Side-chain edits in a nanobody directed at a BolA family regulator

An arginine, projecting from a helix between leucines and a tyrosine, was the most distinctive residue of the largely helical site examined here. The target was a BolA family transcriptional regulator from Nitrobacter sp. 62-13, possibly a single domain of it, and the binder was a nanobody (VHH). All structures and binding effects described below came from computation, and none from measurement.

Target sequence: MSSHPTDFQGSVIDALREAIEQQIDNSQARVDGGGGHFNIDVTSPVFAGMSTLERQRLVYGAIAHLMRGDRPPVHAVDSLKTRTPAAS

Starting nanobody: QVQLQESGGGSVQAGGSLRLSCVASGSLDDDDFVDWYRQAPGKQRELVAGIFSDPITFYGDFVKGRFTISRDNAKNTVYLQMDSLKPEDTAVYYCAAGDISSLYGRPAYWGHGTQVTVSS

The two are predicted to dock like this:
Amino acid sequence: MSSHPTDFQGSVIDALREAIEQQIDNSQARVDGGGGHFNIDVTSPVFAGMSTLERQRLVYGAIAHLMRGDRPPVHAVDSLKTRTPAAS
Amino acid sequence: QVQLQESGGGSVQAGGSLRLSCVASGSLDDDDFVDWYRQAPGKQRELVAGIFSDPITFYGDFVKGRFTISRDNAKNTVYLQMDSLKPEDTAVYYCAAGDISSLYGRPAYWGHGTQVTVSS
Repeated sequence: MSSHPTDFQGSVIDALREAIEQQIDNSQARVDGGGGHFNIDVTSPVFAGMSTLERQRLVYGAIAHLMRGDRPPVHAVDSLKTRTPAAS
Repeated sequence: QVQLQESGGGSVQAGGSLRLSCVASGSLDDDDFVDWYRQAPGKQRELVAGIFSDPITFYGDFVKGRFTISRDNAKNTVYLQMDSLKPEDTAVYYCAAGDISSLYGRPAYWGHGTQVTVSS
């Protein structure tokens, strides 16, 4: 019987990536971590012209539903990097 | 349609405290954010603090540890507690709100502002 008692890290990592990529146009998100603590690196042309704080708000807005409630799967984002594609 | 009303501004001596309130007259969803901005004469408007959903908060680098943003959902009100005030905090403080899904998280609604004056 191939049951997985918990696959928390894999499931939450996918949820974070999908939430970011669905909400932020033309983005790619790289997520790692576990135990409620994650590192997130997001690249999107949307960030051009935004301050660091505006970029962070956009990302946190996309994932807020995973941080909400009494026992959320995401407790903290330990590192958040936001990038534009190579500017050339 | 959301209308925002700030209150709690005033004059205070350096080192003092003020608490600003922003009351929203309208429906704010879980996807709505509320910010405090400030603008001093001759300066550009700058983000002071923001709160999005519970408990996600953000602060501008210049306010580290001195200001605290909070929200009371039952009163549809956002607060900015400002402690250890300095003369350079003198500005008009604006409440602003928006929906993360529109305008890439830029505020769509703005209050009229409340004056904060900090004298030495």

Residues were numbered sequentially along each chain, not by an antibody scheme. In the starting model, that arginine, the target's Arg57, formed a salt bridge with Asp35 of the nanobody's CDR1 loop. Phe52, Ile56 and Phe58 of CDR2 lay against the target surface around Tyr60, while CDR3 reached the target's Asp25, Met50 and Gly61. At each step a script edited the current lead, the best design so far, and the variant was compared with it. Edited residues always belonged to the nanobody.

1. The first step combined Asp54Glu, Tyr59Ser and Tyr104Phe. Asp54 had grazed the target's Arg68 and Tyr59 its Leu53, while Tyr104 had hydrogen-bonded to the target's Asp25 and rested on its Val46 and Met50. Predicted binding was essentially unchanged, and the starting design remained the lead. The variant could not be placed reliably, leaving the effect of removing the Tyr104 hydroxyl unresolved.

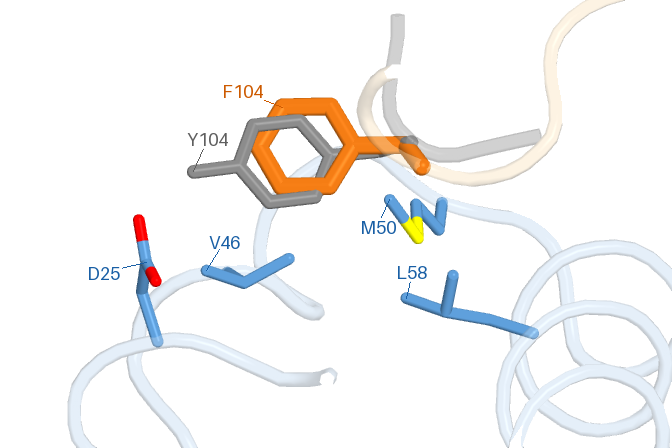
Tyr104Phe beside the target's Asp25, Val46 and Met50, with the old side chain gray, the new one orange and target residues blue. The close-ups each come from a single predicted structure, whose polar contacts are dashed; some don't hold up in repeat predictions, and the text doesn't count them.

2. Phe33Val, Asp54Ser, Ile56Val and Phe58Leu all shortened side chains. Phe33 had touched the target's Arg57, Asp54 had skimmed its Arg68, Ile56 had covered its Tyr60, Ala64 and Met67, and Phe58 its Leu53, Gln56, Arg57 and Tyr60. The variant came out ahead in the prediction and became the current lead. Leu58 kept the phenylalanine's partners, Val56 retained Tyr60 and Met67, Ser54 settled against Met67 and Arg68, and Val33 only brushed Arg57. Smaller residues may have let the loops sit more comfortably on the helix, although no single edit could be credited.

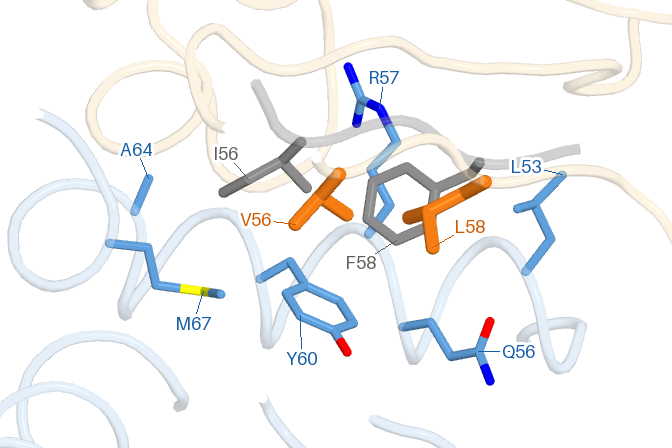
Phe58Leu and Ile56Val with the target's Leu53, Gln56, Arg57, Tyr60, Ala64 and Met67.

3. Next came Thr57Ala, Ile100Thr and Tyr104Arg. Thr57 had no lasting contact, Ile100 lay on the target's Arg57 and Gly61, and Tyr104 now rested on the target's Leu58. Predicted affinity rose, and all three edits were kept. Ala57 stayed clear of the interface, Thr100 and Arg104 only grazed the target's Gly61 and Leu58 respectively, and the nanobody's Asp30 gained contact with Arg68. These mostly lighter contacts did not explain the improvement.

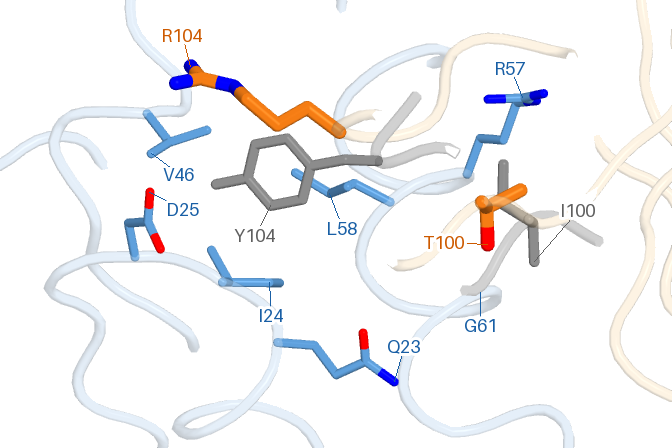
Tyr104Arg and Ile100Thr near the target's Asp25, Val46, Arg57, Leu58 and Gly61.

4. Pro55Gly was made alone, at a CDR2 residue with no stable target contact. The edit was predicted to stabilize the complex and was carried forward. Gly55 made no lasting contact either, so the benefit was presumably indirect: glycine permits backbone angles that proline forbids, and may have eased the turn between the contacting residues.

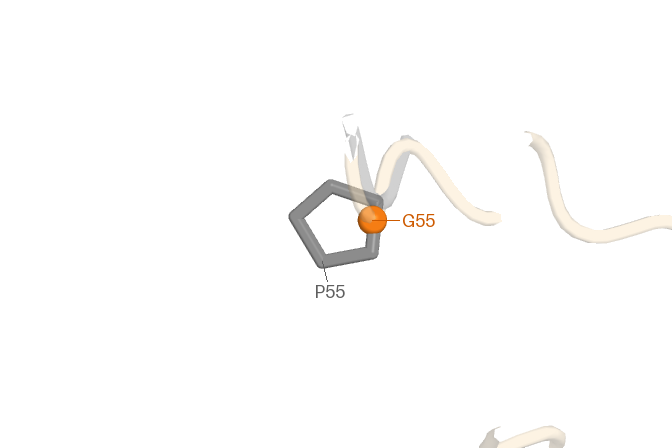
Pro55Gly, with no target residue close enough to be drawn.

5. Asp35Trp, Leu103Lys and Pro107Gln replaced the salt-bridge partner of the target's Arg57, a leucine that skimmed its Gln23 and Asp25, and a proline at the edge of Arg57. Predicted binding was far weaker, and the edits were discarded. The nanobody adopted a different pose, with Trp35 on the target's Tyr60, Lys103 on the target's Leu58 and Gln107 out of contact. Exchanging a small acid for a bulky neutral ring plausibly removed an anchor.

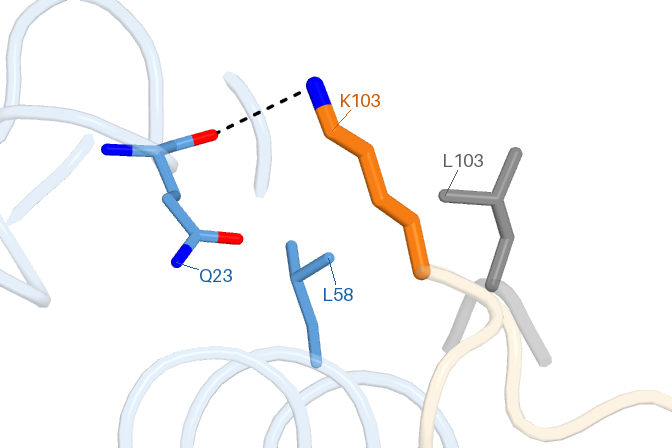
Leu103Lys with the target's Gln23 and Leu58, the old binder laid onto the new pose.

6. This step introduced Asp35Ser, Leu58Gly and Leu103Asn. Asp35 had paired with the target's Arg57, the nanobody's Leu58 had lain across the target's Gln56, Arg57 and Tyr60, and Leu103 had lightly touched its Gln23 and Asp25. The variant came out far behind in the prediction and was dropped. No dependable pose emerged, possibly because Arg57 was deprived of both its counter-charge and a nonpolar neighbor.

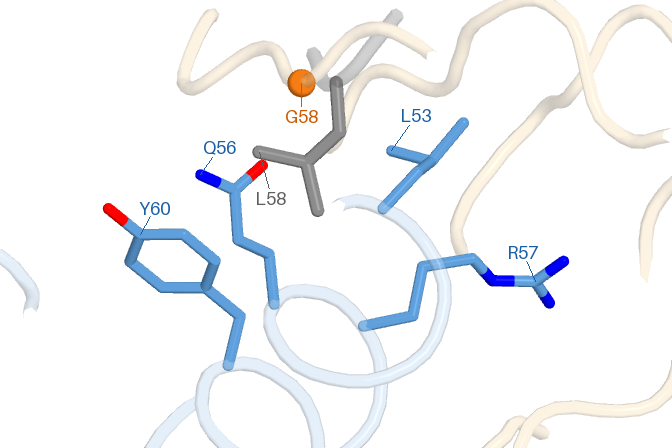
Leu58Gly against the target's Leu53, Gln56, Arg57 and Tyr60.

7. Phe52Asp was combined with Thr100Val, Ser101Asp and Arg104Leu. Phe52 had covered the target's Tyr60 and Gly61, Thr100 also met Gly61, Ser101 grazed the target's Gln23, and Arg104 skirted its Val46, Met50 and Leu58. Predicted affinity fell sharply, so the current lead stood. The binding mode was uncertain. Glycine leaves a flat patch on a helix that suits an aromatic ring, and placing a carboxylate there was a likely, though untested, cause.

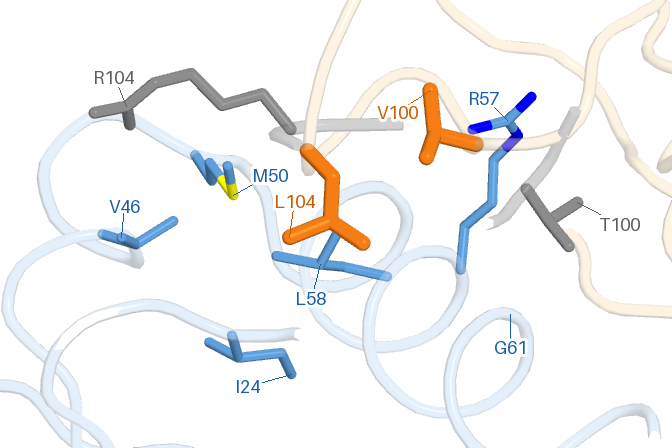
Arg104Leu and Thr100Val near the target's Val46, Met50, Leu58 and Gly61, the variant laid onto the earlier design's pose.

8. Asp31Asn, Asp32Tyr and Asp99His removed three acidic residues. Only Asp31 had a steady partner, forming a salt bridge with the target's Arg68. Predicted binding was stronger, and this variant became the current lead. Asn31 hydrogen-bonded to Arg68, while Tyr32 and His99 stayed off the target. The nanobody's Asp30 gained a backbone hydrogen bond to Arg68 and Thr100 reached the target's Ala64, although Ser54 left Met67. Less crowding of negative charge may have helped the loops settle.

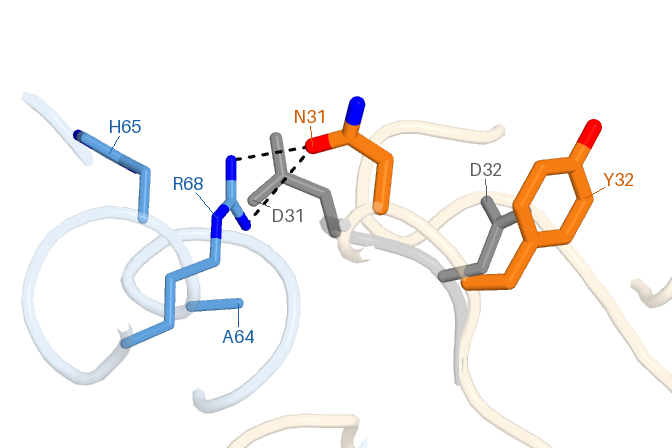
Asp31Asn and Asp32Tyr near the target's Ala64, His65 and Arg68.

9. Asp30Thr and Asn31Tyr altered the residues hydrogen-bonded to the target's Arg68, and Phe52Asn altered the ring lying on its Tyr60, Gly61 and Ala64. Together they were predicted to destabilize the complex severely, and none was kept. With no reliable pose, the cause remained open, but a polar residue at 52 again seemed a poor match for that nonpolar patch.

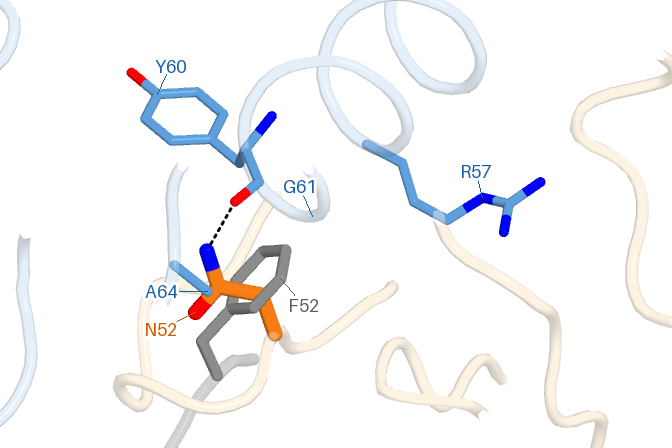
Phe52Asn facing the target's Arg57, Tyr60, Gly61 and Ala64.

10. Asp35Tyr, made alone, replaced the aspartate that lay against the target's Arg57 and formed a salt bridge with it. Predicted affinity fell steeply, and Asp35 was retained. Tyr35 still touched and hydrogen-bonded to Arg57, and new contacts appeared elsewhere, including a backbone hydrogen bond from the nanobody's Leu103 to Arg57. However, framework Leu47 lost the target's Glu54 and Arg57, and Asp30 lost its backbone bond to Arg68. A large neutral donor apparently could not stand in for the compact charged group.

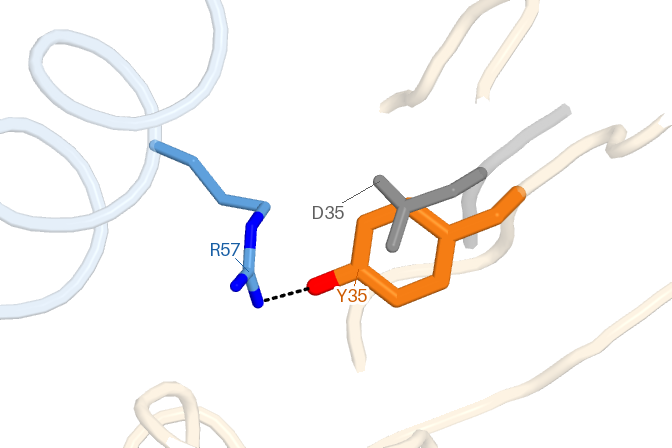
Asp35Tyr beside the target's Arg57.

11. The edits here were Phe52Ser, Leu58Phe, Ser101Leu and Pro107Leu. Phe52 had lain on the target's Tyr60, Gly61 and Ala64, and the nanobody's Leu58 on Gln56, Arg57 and Tyr60; Ser101 and Pro107 had brushed the target's Gln23 and Arg57 respectively. The variant finished far behind in the prediction and was set aside. It could not be positioned with confidence. Since the starting design had accommodated Phe58, losing the ring at 52 was the more likely cause.

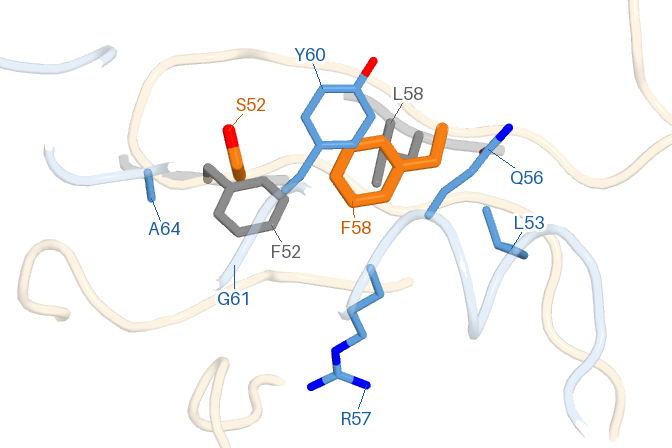
Leu58Phe and Phe52Ser with the target's Gln56, Arg57, Tyr60, Gly61 and Ala64.

12. Val56Ile, Leu58Val and Thr100Tyr followed. Val56 had touched the target's Tyr60 and Met67, and the nanobody's Leu58 its Gln56, Arg57 and Tyr60. Thr100 had rested on its Gly61 and Ala64, with a backbone hydrogen bond to Gln23. Predicted binding was much weaker, and the current lead was unchanged. No trustworthy pose was found. Isoleucine had already fitted at 56, so suspicion fell on the shorter reach of Val58 or the bulk of Tyr100.

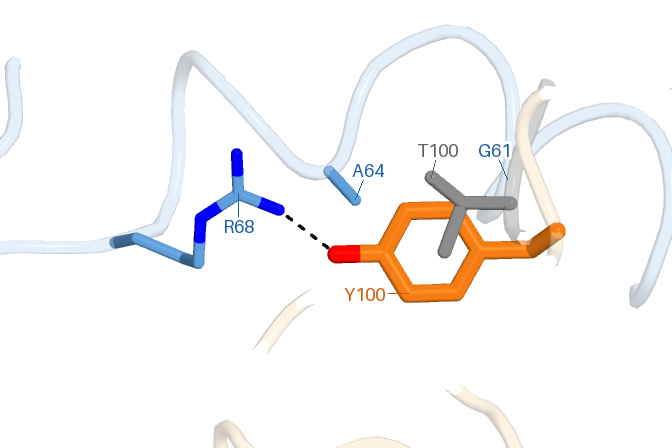
Thr100Tyr near the target's Gly61, Ala64 and Arg68.

13. Val34Met, Ser54Ala and Ser101Gly changed a residue with no steady contact, one lying on the target's Arg68 and one grazing its Gln23. Predicted affinity held about level, and the edits were not adopted. Ala54 touched Met67 and Arg68, Gly101 still grazed Gln23, and Met34 remained out of contact. Gains elsewhere, including a salt bridge from the nanobody's Arg104 to Asp25, may have been offset by losses such as the backbone bond from its Gly105 to Arg57.

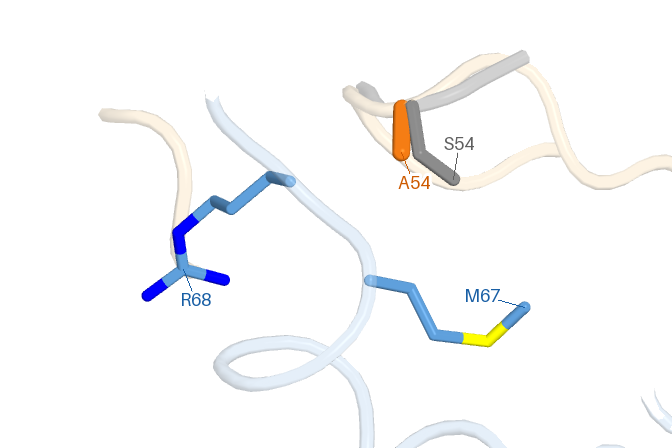
Ser54Ala beside the target's Met67 and Arg68.

14. Gly98Ala, Ser101Leu and Leu103Pro all fell within CDR3. Ser101 had lightly touched the target's Gln23, and the other two had no persistent contact. The combination was predicted to stabilize the complex and became the current lead. Leu101 lay against Gln23 and formed a backbone hydrogen bond to it, while Thr100 lost its own. Ala98 brushed the target's Arg57, and Pro103 stayed clear. The added packing may have helped, as may the stiffening of the loop by alanine and proline.

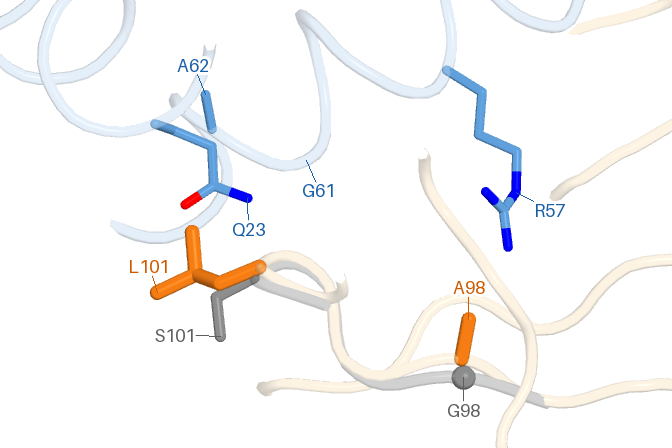
Ser101Leu and Gly98Ala with the target's Gln23, Arg57, Gly61 and Ala62.

15. Asp30Tyr, Asp35Glu and Thr100Phe enlarged the residues meeting, respectively, the target's Arg68, its Arg57, and its Gly61 and Ala64. Predicted affinity dropped greatly, and the variant was rejected. Each new side chain kept those partners, and Glu35 preserved the salt bridge. Yet the hydrogen bonds from positions 30 and 31 to Arg68 disappeared, and Leu47 lost the target's Glu54 and Arg57. The extra bulk may have wedged the surfaces apart, suggesting that the charge pair alone was insufficient.

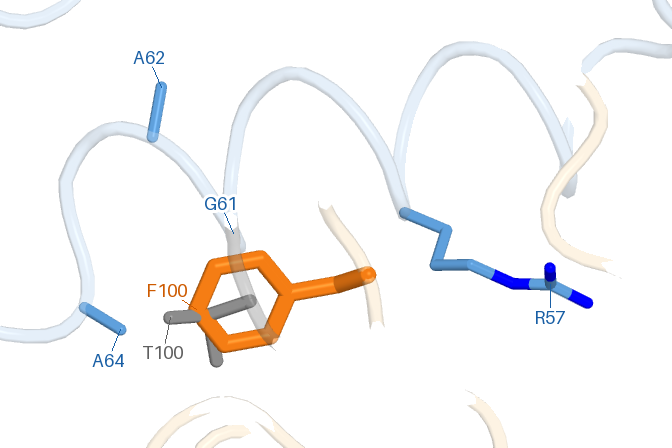
Thr100Phe with the target's Arg57, Gly61, Ala62 and Ala64.

16. Asp35Gly was accompanied by Ser53Thr and Pro107Phe. Asp35 had held the salt bridge to the target's Arg57, while Ser53 skimmed its Arg68 and Pro107 its Arg57. In the prediction this variant came out well behind, and it was abandoned. Thr53 and Phe107 remained marginal, whereas Gly35 lost contact and Leu47 again parted from the target's Glu54 and Arg57. Removal of the aspartate was the most probable explanation.

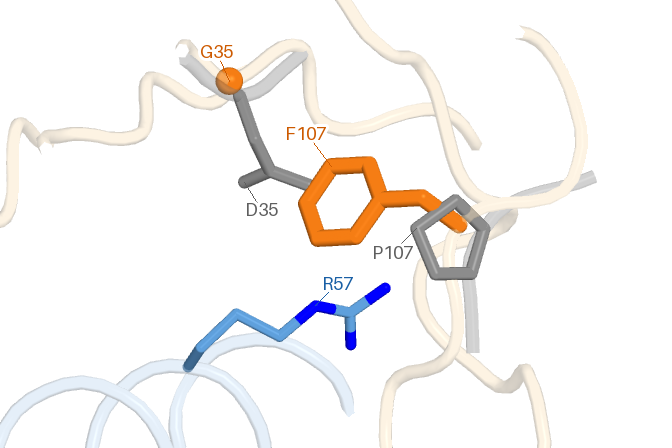
Asp35Gly and Pro107Phe around the target's Arg57.

17. Val56Ser and Leu58Gln made polar the residues covering the target's Gln56, Arg57, Tyr60 and Met67, and Leu101Val shortened the one on its Gln23. Predicted binding weakened greatly, and the current lead stayed in place. No pose could be assigned reliably. Serine and glutamine are costly to strip of water and probably made poor cover for the Tyr60 ring.

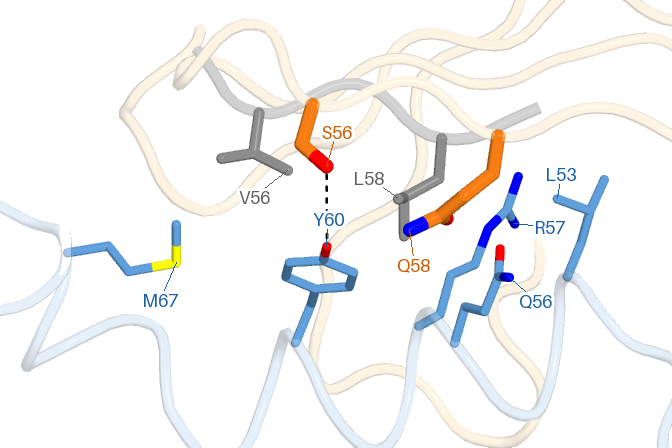
Leu58Gln and Val56Ser with the target's Gln56, Arg57, Tyr60 and Met67.

18. Ser53Glu, Ser54Ala, Val56Leu and Leu101Ile were made together. Ser53 had grazed the target's Arg68, Ser54 had rested on it, Val56 had met Tyr60 and Met67, and Leu101 had lain against Gln23 with a backbone hydrogen bond. Predicted affinity fell, and the edits were not kept. Ile101 preserved the Gln23 contacts, but Glu53 found no partner, Ala54 only brushed Met67 and Arg68, and Leu56 lost Met67. Leu47 also left Arg57. Looser packing may have outweighed a new salt bridge between the nanobody's Asp30 and Arg68.

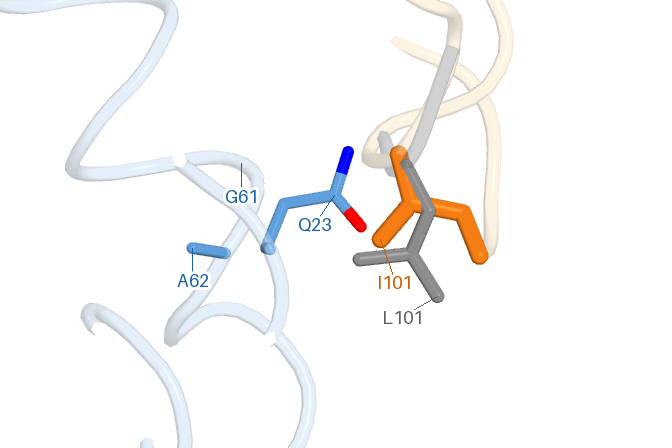
Leu101Ile beside the target's Gln23, Gly61 and Ala62.

The best design overall was that of step 14, which also carried the edits of steps 2, 3, 4 and 8. It came out far ahead of the starting nanobody in the prediction, with a confidently modelled interface.

Final nanobody: QVQLQESGGGSVQAGGSLRLSCVASGSLDDNYVVDWYRQAPGKQRELVAGIFSSGVALYGDFVKGRFTISRDNAKNTVYLQMDSLKPEDTAVYYCAAAHTLSPRGRPAYWGHGTQVTVSS

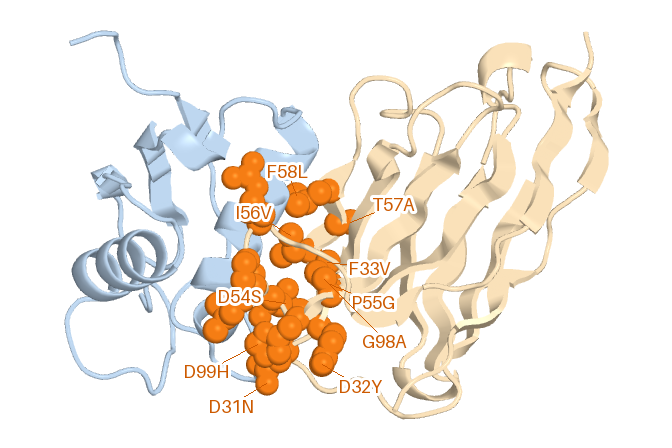
The final complex, with the target pale blue, the nanobody pale orange and side chains differing from the start as orange spheres.

The predictions favored, above all, a short acidic side chain at nanobody position 35 to pair with the target's Arg57, with Leu47 packed nearby and the Gly105 backbone bonded to the same arginine. Every variant lacking Asp35 had much weaker predicted binding, although only tyrosine was tested alone. The target surface around Tyr60 was best served by nonpolar cover: phenylalanine at 52, valine at 56 and leucine at 58, with a flexible glycine at 55. At the margins, the predictions favored compact polar residues (Asp30, Asn31 and Ser54) around the target's Arg68, threonine at 100 over its Gly61 and Ala64, and leucine at 101 against its Gln23.

The changes to avoid, on these predictions, were replacing Asp35, putting polar residues at 52, 56 or 58, shortening Leu58, and placing aromatic rings at 100. Apart from Asp35Tyr and Pro55Gly, the evidence came from combined edits, so the preference at each other position remained an inference.